The starting design is a nanobody that sits against a bacterial molybdopterin synthase sulfur carrier subunit, with its third hypervariable loop (CDR3) across the target's strands and its CDR2 region beside a helix. Every structure here is computed, and every verdict on binding comes from those modelled interfaces rather than from measurement.

Target sequence: MDVLYFAWVRERIGLPKERIETTAATVAELVEELKAREERYEAAFADLSALRVAVDQELTDFDAPLAGVREVAFFPPMTGG

Starting nanobody, numbered sequentially rather than by an antibody scheme: DVQLVESGGGLVQPGGSLRLSCVASGFTFSDSDMGWVRQAPGKGLEWVSEIYESGNTLYADSVEGRFAISRDNAKNTLYLQMNRLKPEDTAVYYCAKEYFNIEDGRLIYYPIAGQGTQVTVSS

Structure prediction before any mutation:
Amino acid sequence: MDVLYFAWVRERIGLPKERIETTAATVAELVEELKAREERYEAAFADLSALRVAVDQELTDFDAPLAGVREVAFFPPMTGG
Amino acid sequence: DVQLVESGGGLVQPGGSLRLSCVASGFTFSDSDMGWVRQAPGKGLEWVSEIYESGNTLYADSVEGRFAISRDNAKNTLYLQMNRLKPEDTAVYYCAKEYFNIEDGRLIYYPIAGQGTQVTVSS
Repeated sequence: MDVLYFAWVRERIGLPKERIETTAATVAELVEELKAREERYEAAFADLSALRVAVDQELTDFDAPLAGVREVAFFPPMTGG
Repeated sequence: DVQLVESGGGLVQPGGSLRLSCVASGFTFSDSDMGWVRQAPGKGLEWVSEIYESGNTLYADSVEGRFAISRDNAKNTLYLQMNRLKPEDTAVYYCAKEYFNIEDGRLIYYPIAGQGTQVTVSS
């Protein structure tokens, strides 16, 4: 699947997106896999209350299932419109 | 009403240099993360570089060490200094502002980009 990063998440990860092969069942499990890779991932995902997630462009939560998912996006909370 | 106007492209020999400019309007430039993307003939968009509000910069591996992104917040202008140009750098270069938002529970994301400026590197 493709994993996309926006705003300060992208700044910390150092990439706008990457292709990830995973057996994670949920977004939360994928986050733990990403955090285990390198310190910059651990830093980016240290506080999930500072993040939002979309699965196949649908805003959701970190418990969302990944079966059949093509894209997961991480970004900070949006203010205003 | 975001507007981005790129300039500074042209024809240059391999090993040469160009400096691209992008004049921005319709938003608070100093508060924005800005970047450059490019499209080579027959290819999709490729991310090139980004500069953050913090002043931190990022580069694609293919250009790191050769390109330098910078900004002048007083002039609402973004720059890309391109050195040691190679034929594979040939592309239309677009200044980009990240757009992403939630509309009806859906994530909408596109780079907001201008008309672009052509860079051709050929002997």

At the helix, binder Glu50 and Glu98 form salt bridges with target Arg10, while binder Tyr52, Ser54 and Asn56 gather around target Glu11. Nearby, binder Trp47 and Leu58 rest on target Pro16 and Gly14, respectively. Along the strands, binder Phe100, Ile102, Leu107 and Tyr109 cover a largely nonpolar surface around target Phe6 and Phe75. The backbones of binder Gly105 and Leu107 hydrogen-bond to those of target Leu59 and Gln57. Each variant is compared with the parent sequence, meaning the best design up to that point.

With p.Tyr109Asn, predicted affinity decreases sharply. The binder's tyrosine lies against target Leu4, Phe6, Gln57 and Glu71 and hydrogen-bonds to Glu71, whereas the variant has no reliable bound arrangement. Asparagine can also form hydrogen bonds, but it is probably too short and polar to replace the ring.

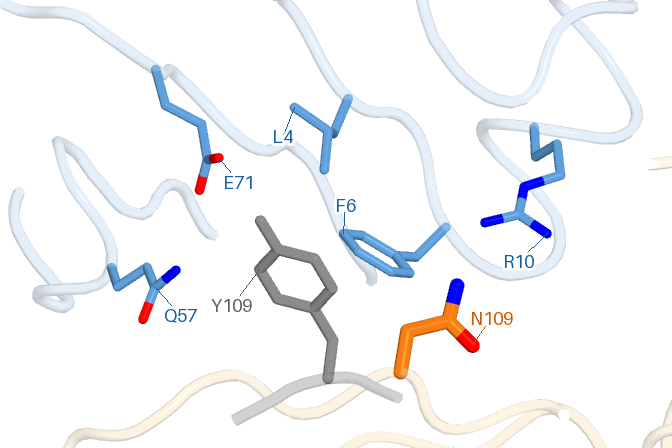
Binder change p.Tyr109Asn, with the old side chain gray, the new one orange, and target residues including Leu4, Phe6 and Glu71 blue. The close-ups each come from a single predicted structure, whose polar contacts are dashed; the text counts only contacts that most of the models share.

The variant p.Leu58Tyr/p.Arg106Ala comes out far behind in the prediction. In the parent sequence, Leu58 rests on target Gly14, and Arg106 only grazes target Gln57 and Glu58. The variant cannot be placed with confidence, and these modest contacts do not reveal which change is responsible.

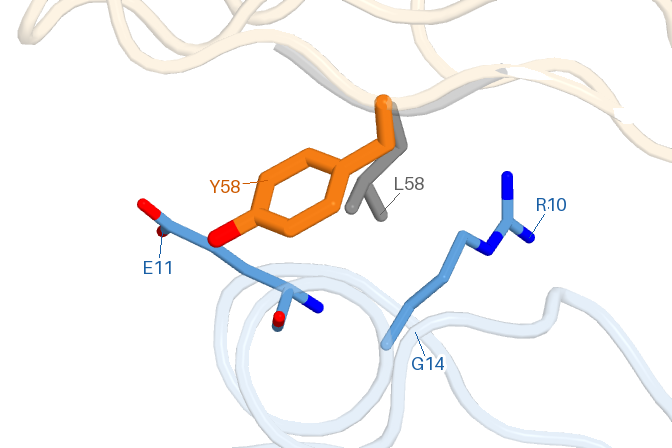
Binder p.Leu58Tyr, overlaid on the parent pose, near target Arg10, Glu11 and Gly14.

On its own, p.Asn56Tyr underperforms badly in silico. Binder Asn56 hydrogen-bonds to target Glu11, and no dependable complex emerges with tyrosine in its place. A long aromatic side chain may be unable to put its donor where the compact amide does.

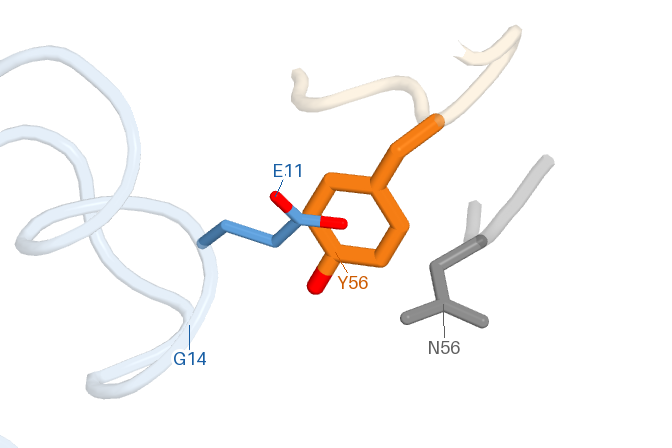
Binder p.Asn56Tyr beside target Glu11 and Gly14.

For p.Asn56Lys/p.Leu107Tyr, predicted affinity decreases steeply. Lysine might seem a natural partner for target Glu11, but it replaces an existing hydrogen bond, while tyrosine adds bulk where binder Leu107 fits against target Ala54, Gln57 and Phe75. The pose becomes uncertain, and either change could be the cause.

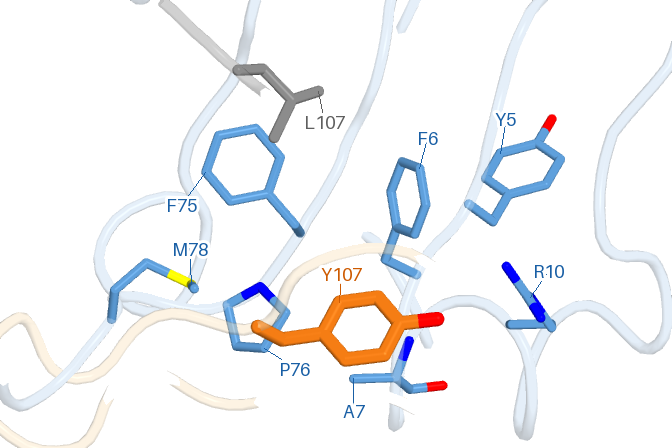
Binder p.Leu107Tyr, superimposed on the parent pose, with target Phe6, Phe75 and Pro76.

Combining p.Gly105Tyr/p.Arg106Tyr/p.Tyr109Phe puts the design far behind in the prediction. Rings replace both the glycine that bonds to the backbone of target Leu59 and the lightly engaged arginine next to it, and binder position 109 loses the hydroxyl suited to target Glu71. No trustworthy pose results, and the effects cannot be separated.

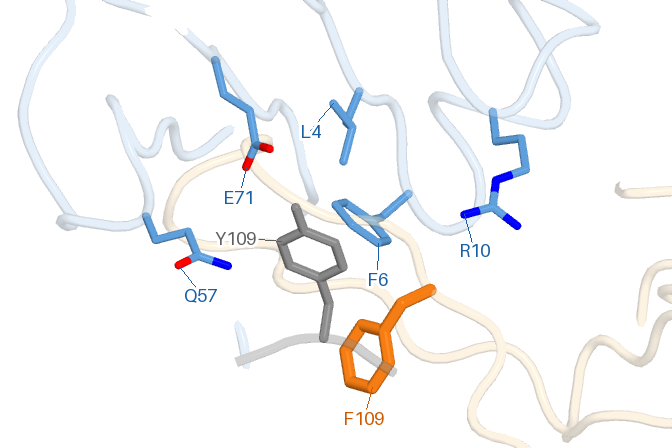
Binder p.Tyr109Phe, laid onto the parent pose, among target Leu4, Phe6, Gln57 and Glu71.

The variant p.Tyr52Thr/p.Asn56Ile/p.Leu58Gly underperforms in silico by a wide margin. It removes the ring and the amide that meet target Glu11, along with the side chain that covers target Gly14. Stripping packing and hydrogen bonding from the same patch may explain why it finds no convincing position on the target.

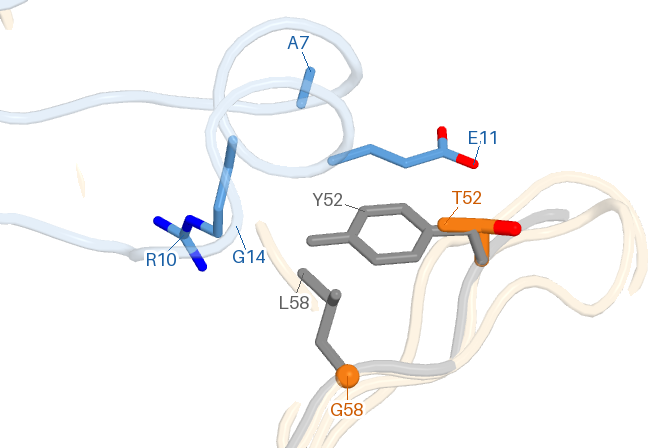
Binder p.Tyr52Thr/p.Leu58Gly, overlaid on the parent pose, with target Arg10, Glu11 and Gly14.

Predicted affinity decreases with p.Glu98Val/p.Phe100Tyr/p.Asn101Leu. Binder Val98 gives up the salt bridge to target Arg10 and the packing against Phe6. Binder Tyr100 still covers target Phe6 and Phe75 and adds hydrogen bonds to the backbone of Pro76 and Met78. Binder position 101 stays peripheral, and Ile102 trades target Leu59 for Thr79. The lost charge pair is a plausible cause, though it is not tested alone.

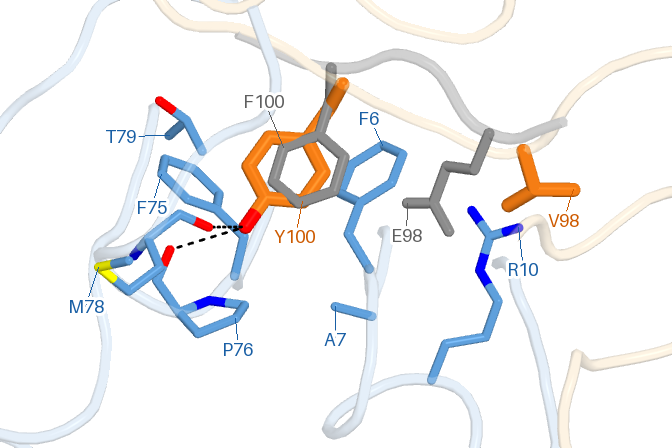
Binder p.Glu98Val/p.Phe100Tyr with target Phe6, Arg10, Phe75, Pro76 and Met78.

The single change p.Tyr52Asn comes out far behind in the prediction. Binder Tyr52 leans on target Glu11, and with asparagine there the model cannot settle on a complex. This suggests that the position needs more reach or surface than a small amide offers.

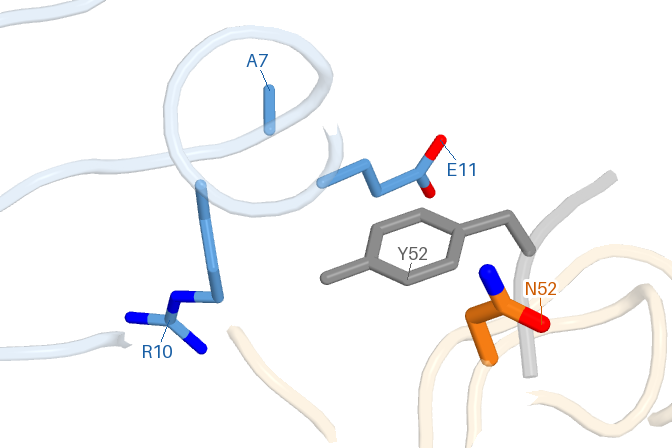
Binder p.Tyr52Asn near target Ala7, Arg10 and Glu11.

The variant p.Asp31Gly/p.Phe100Trp/p.Ile102Val outperforms the parent sequence in silico. Binder Trp100 keeps the contacts with target Phe6, Ala7, Phe75 and Pro76 and reaches Gly80 in place of Met78. The smaller Val102 of the binder retains target Phe75 but leaves Leu59, and binder Gly31 merely brushes target Gly81. Elsewhere, binder Asn56 now packs against target Glu11, and binder Leu107 gains contact with target Phe6 and further hydrogen bonding to Gln57. The loop may be seating more closely, although no one change can take the credit. All three are carried forward.

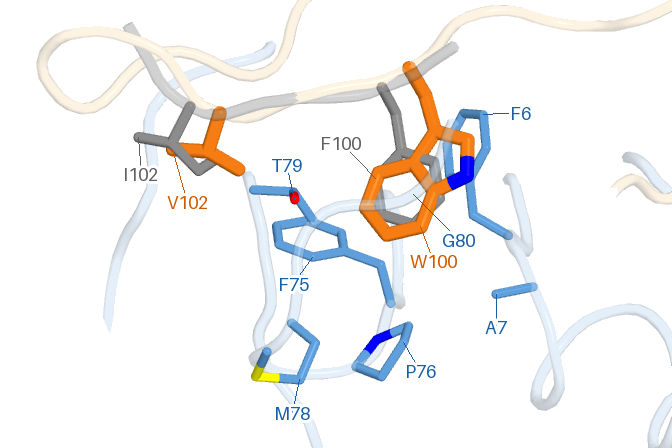
Binder p.Phe100Trp/p.Ile102Val against target Phe6, Ala7, Phe75, Pro76 and Gly80.

In this new parent sequence, p.Leu107Ala decreases predicted affinity greatly. The leucine fills space among target Phe6, Ala54, Gln57 and Phe75. Alanine could in principle make the same backbone hydrogen bonds, yet no reliable pose survives, so the side chain's nonpolar bulk appears to matter.

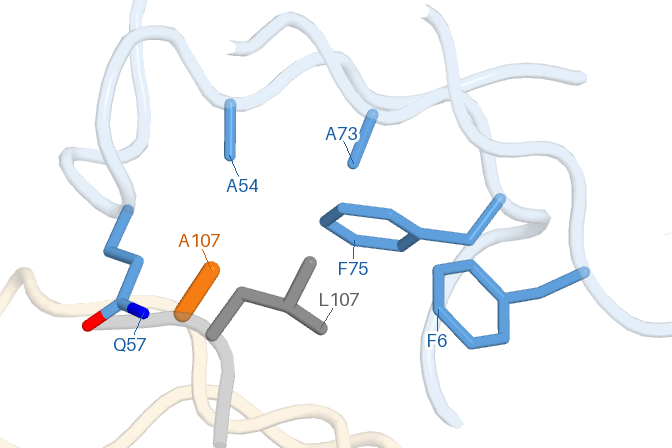
Binder p.Leu107Ala among target Phe6, Ala54, Gln57 and Phe75.

The pair p.Glu50Trp/p.Glu98Ile comes out behind in the prediction. Both binder glutamates form salt bridges with target Arg10, and their replacements hardly reach it. Contact between binder position 98 and target Phe6 also fades. Nonpolar side chains seem poor substitutes for carboxylates around a positively charged guanidinium group.

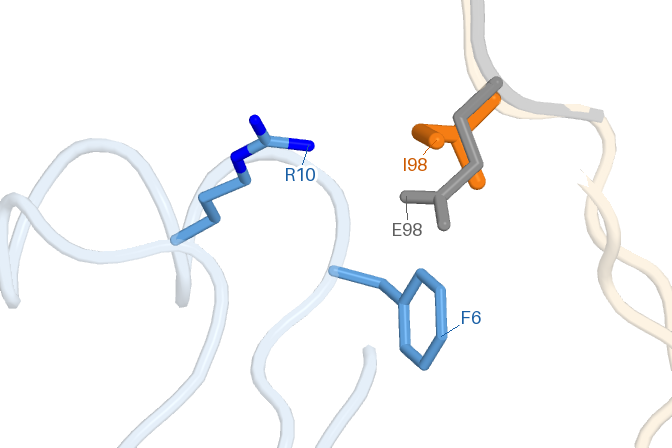
Binder p.Glu98Ile beside target Phe6 and Arg10.

With p.Glu50Tyr/p.Tyr52Arg, the design underperforms in silico. Binder Tyr50 packs against target Arg10 and hydrogen-bonds to it, but cannot supply the former charge pairing. Binder Arg52 gains a salt bridge to target Glu11, while binder Ser54 loses its hydrogen bond to that residue. The new interactions apparently do not repay the ones they displace.

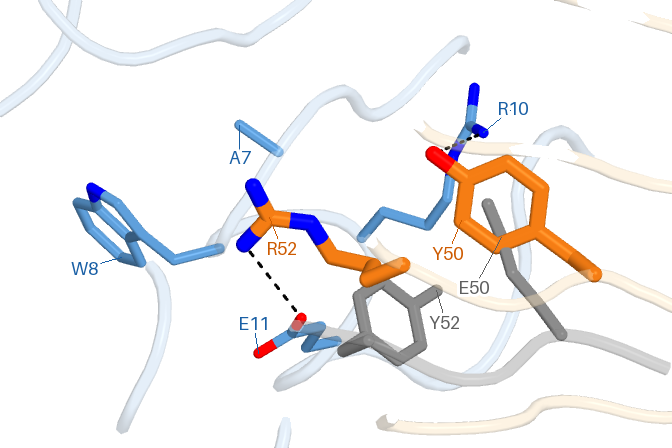
Binder p.Glu50Tyr/p.Tyr52Arg with target Ala7, Arg10 and Glu11.

Predicted affinity is essentially unchanged by p.Asn101Gln. The binder's asparagine skims target Thr79, and the longer glutamine skims Thr79 and Gly80, as befits a position on the rim of the interface. The parent sequence keeps Asn101.

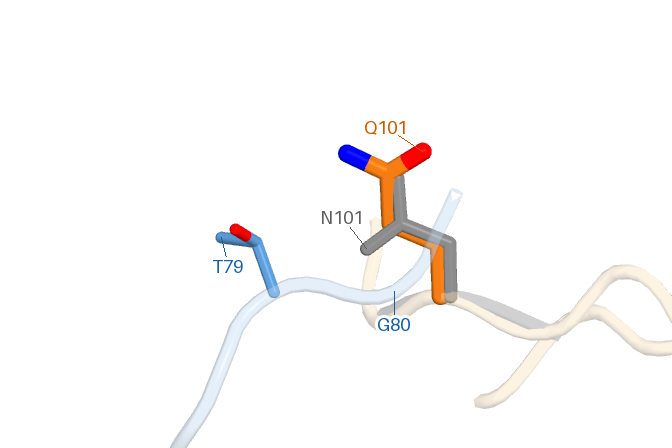
Binder p.Asn101Gln near target Thr79 and Gly80.

The change p.Trp100Thr leaves the design far behind in the prediction. The binder's tryptophan spreads over target Phe6, Ala7, Phe75, Pro76 and Gly80, whereas the threonine variant has no well-defined placement. A small, partly polar side chain probably cannot cover so broad a hydrophobic patch.

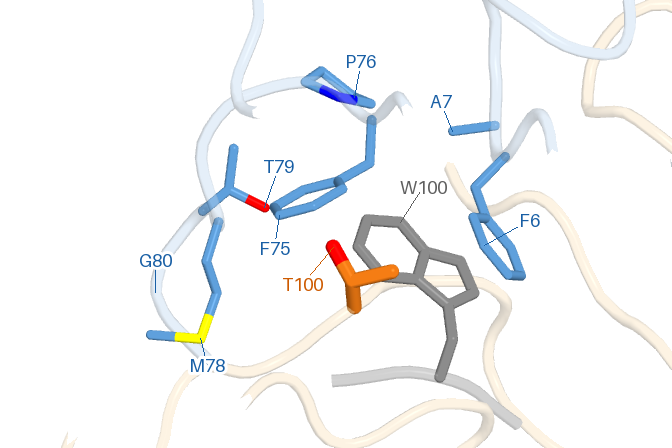
Binder p.Trp100Thr with target Phe6, Ala7, Phe75 and Pro76.

For p.Arg106Tyr/p.Leu107Asn, there is a large decrease in predicted affinity. In the current parent sequence, Arg106 lies against target Gln57 and forms a salt bridge with target Glu58. The variant removes that charge and puts an amide in the largely nonpolar seat of binder Leu107, and its pose is unreliable. The result agrees with the earlier alanine change at 107, though the loss of arginine may contribute.

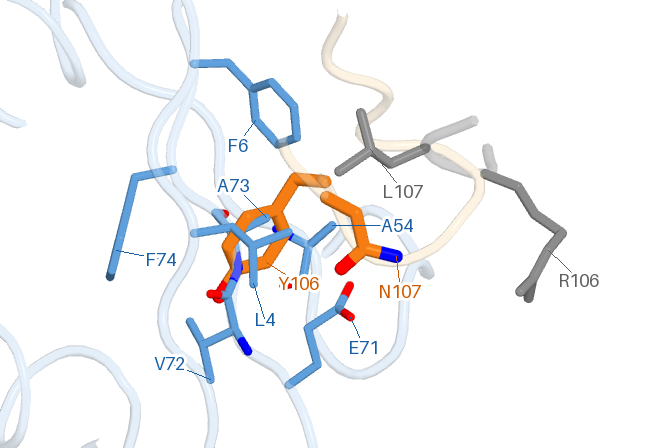
Binder p.Arg106Tyr/p.Leu107Asn, superimposed on the parent pose, with target Leu4, Phe6, Ala54 and Ala73.

With p.Glu50Asp/p.Trp100Tyr, predicted affinity increases. Binder Asp50 preserves the salt bridge to target Arg10 on a shorter side chain. Binder Tyr100 keeps an aromatic face on target Phe6, Ala7, Phe75 and Pro76 and meets Met78 instead of Gly80. Binder Val102 picks up target Leu59, while binder Leu107 loses target Phe6. Both changes conserve the local chemistry and may refine the fit, but their shares are unknown. Both enter the parent sequence.

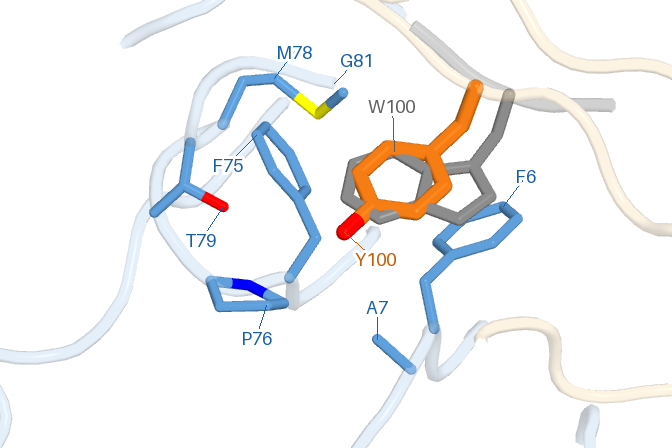
Binder p.Trp100Tyr against target Phe6, Phe75, Pro76 and Met78.

The variant p.Leu58Val/p.Glu98Arg underperforms severely in silico. It shortens the side chain over target Gly14 and turns an acidic partner of target Arg10 into another positive charge. Repulsion is a reasonable inference, but with paired changes and no credible pose it remains unproven.

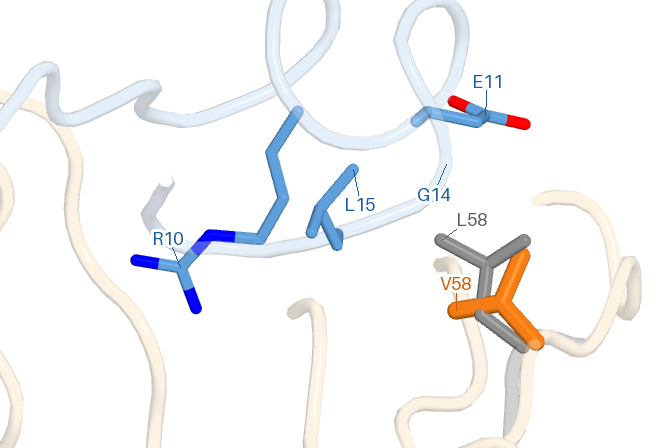
Binder p.Leu58Val, laid onto the parent pose, near target Glu11, Gly14 and Leu15.

Taken alone, p.Gly105Tyr comes out far behind in the prediction. The backbone hydrogen bond to target Leu59 disappears, and the tyrosine makes only glancing contact with target Gln57 and Glu58. Binder Val102 also loses target Leu59, and binder Leu107 loses some of its hydrogen bonding to target Gln57. Glycine probably permits a close approach or a backbone shape that tyrosine cannot adopt.

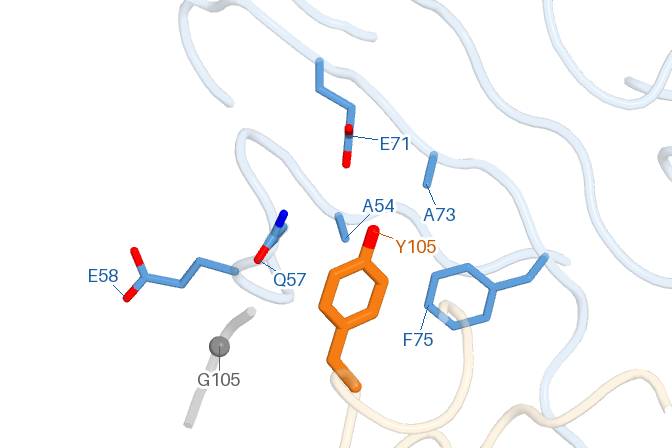
Binder p.Gly105Tyr, with the parent binder laid onto the variant's pose, near target Ala54, Gln57 and Glu58.

The change p.Leu58Asn comes out ahead in the prediction. Binder Asn58 still rests on target Gly14, as leucine does, and adds a hydrogen bond to the backbone of target Glu11. An amide seems to suit this exposed stretch of main chain better than a hydrocarbon, even though binder Val102 loses contact with target Leu59. The change is kept.

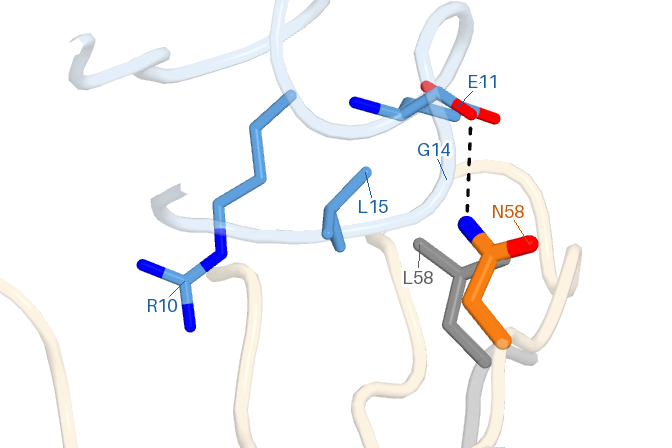
Binder p.Leu58Asn beside target Arg10, Glu11, Gly14 and Leu15.

This variant is the best design overall. It carries p.Asp31Gly/p.Glu50Asp/p.Leu58Asn/p.Phe100Tyr/p.Ile102Val relative to the start, has a confidently modelled interface, and far outperforms the starting design in silico.

Final sequence: DVQLVESGGGLVQPGGSLRLSCVASGFTFSGSDMGWVRQAPGKGLEWVSDIYESGNTNYADSVEGRFAISRDNAKNTLYLQMNRLKPEDTAVYYCAKEYYNVEDGRLIYYPIAGQGTQVTVSS

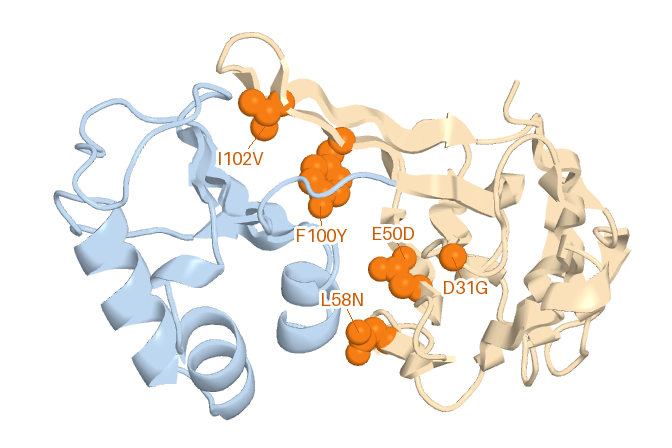
The whole final complex, with the target pale blue, the binder pale orange, and side chains that differ from the start as orange spheres.

The predictions favor a binder that meets the target's helix with polar groups. Target Arg10 is best served by acids at binder positions 50 and 98, aspartate and glutamate in the best design. Around target Glu11, the preferred arrangement is a tyrosine ring at binder position 52 and compact hydrogen-bonding side chains at 54, 56 and 58.

Over the strands, the predictions favor an aromatic residue at binder position 100, leucine at 107 and tyrosine at 109, covering the surface around target Phe6 and Phe75. Glycine at binder position 105 appears to preserve the backbone pairing with target Gln57 and Leu59, while the peripheral binder position 101 tolerates a longer amide. The changes to avoid most clearly are small side chains at binder positions 52, 100, 107 or 109 and tyrosine at 56 or 105. Removing or reversing the negative charge around target Arg10 is also disfavored, although that evidence comes only from combined changes.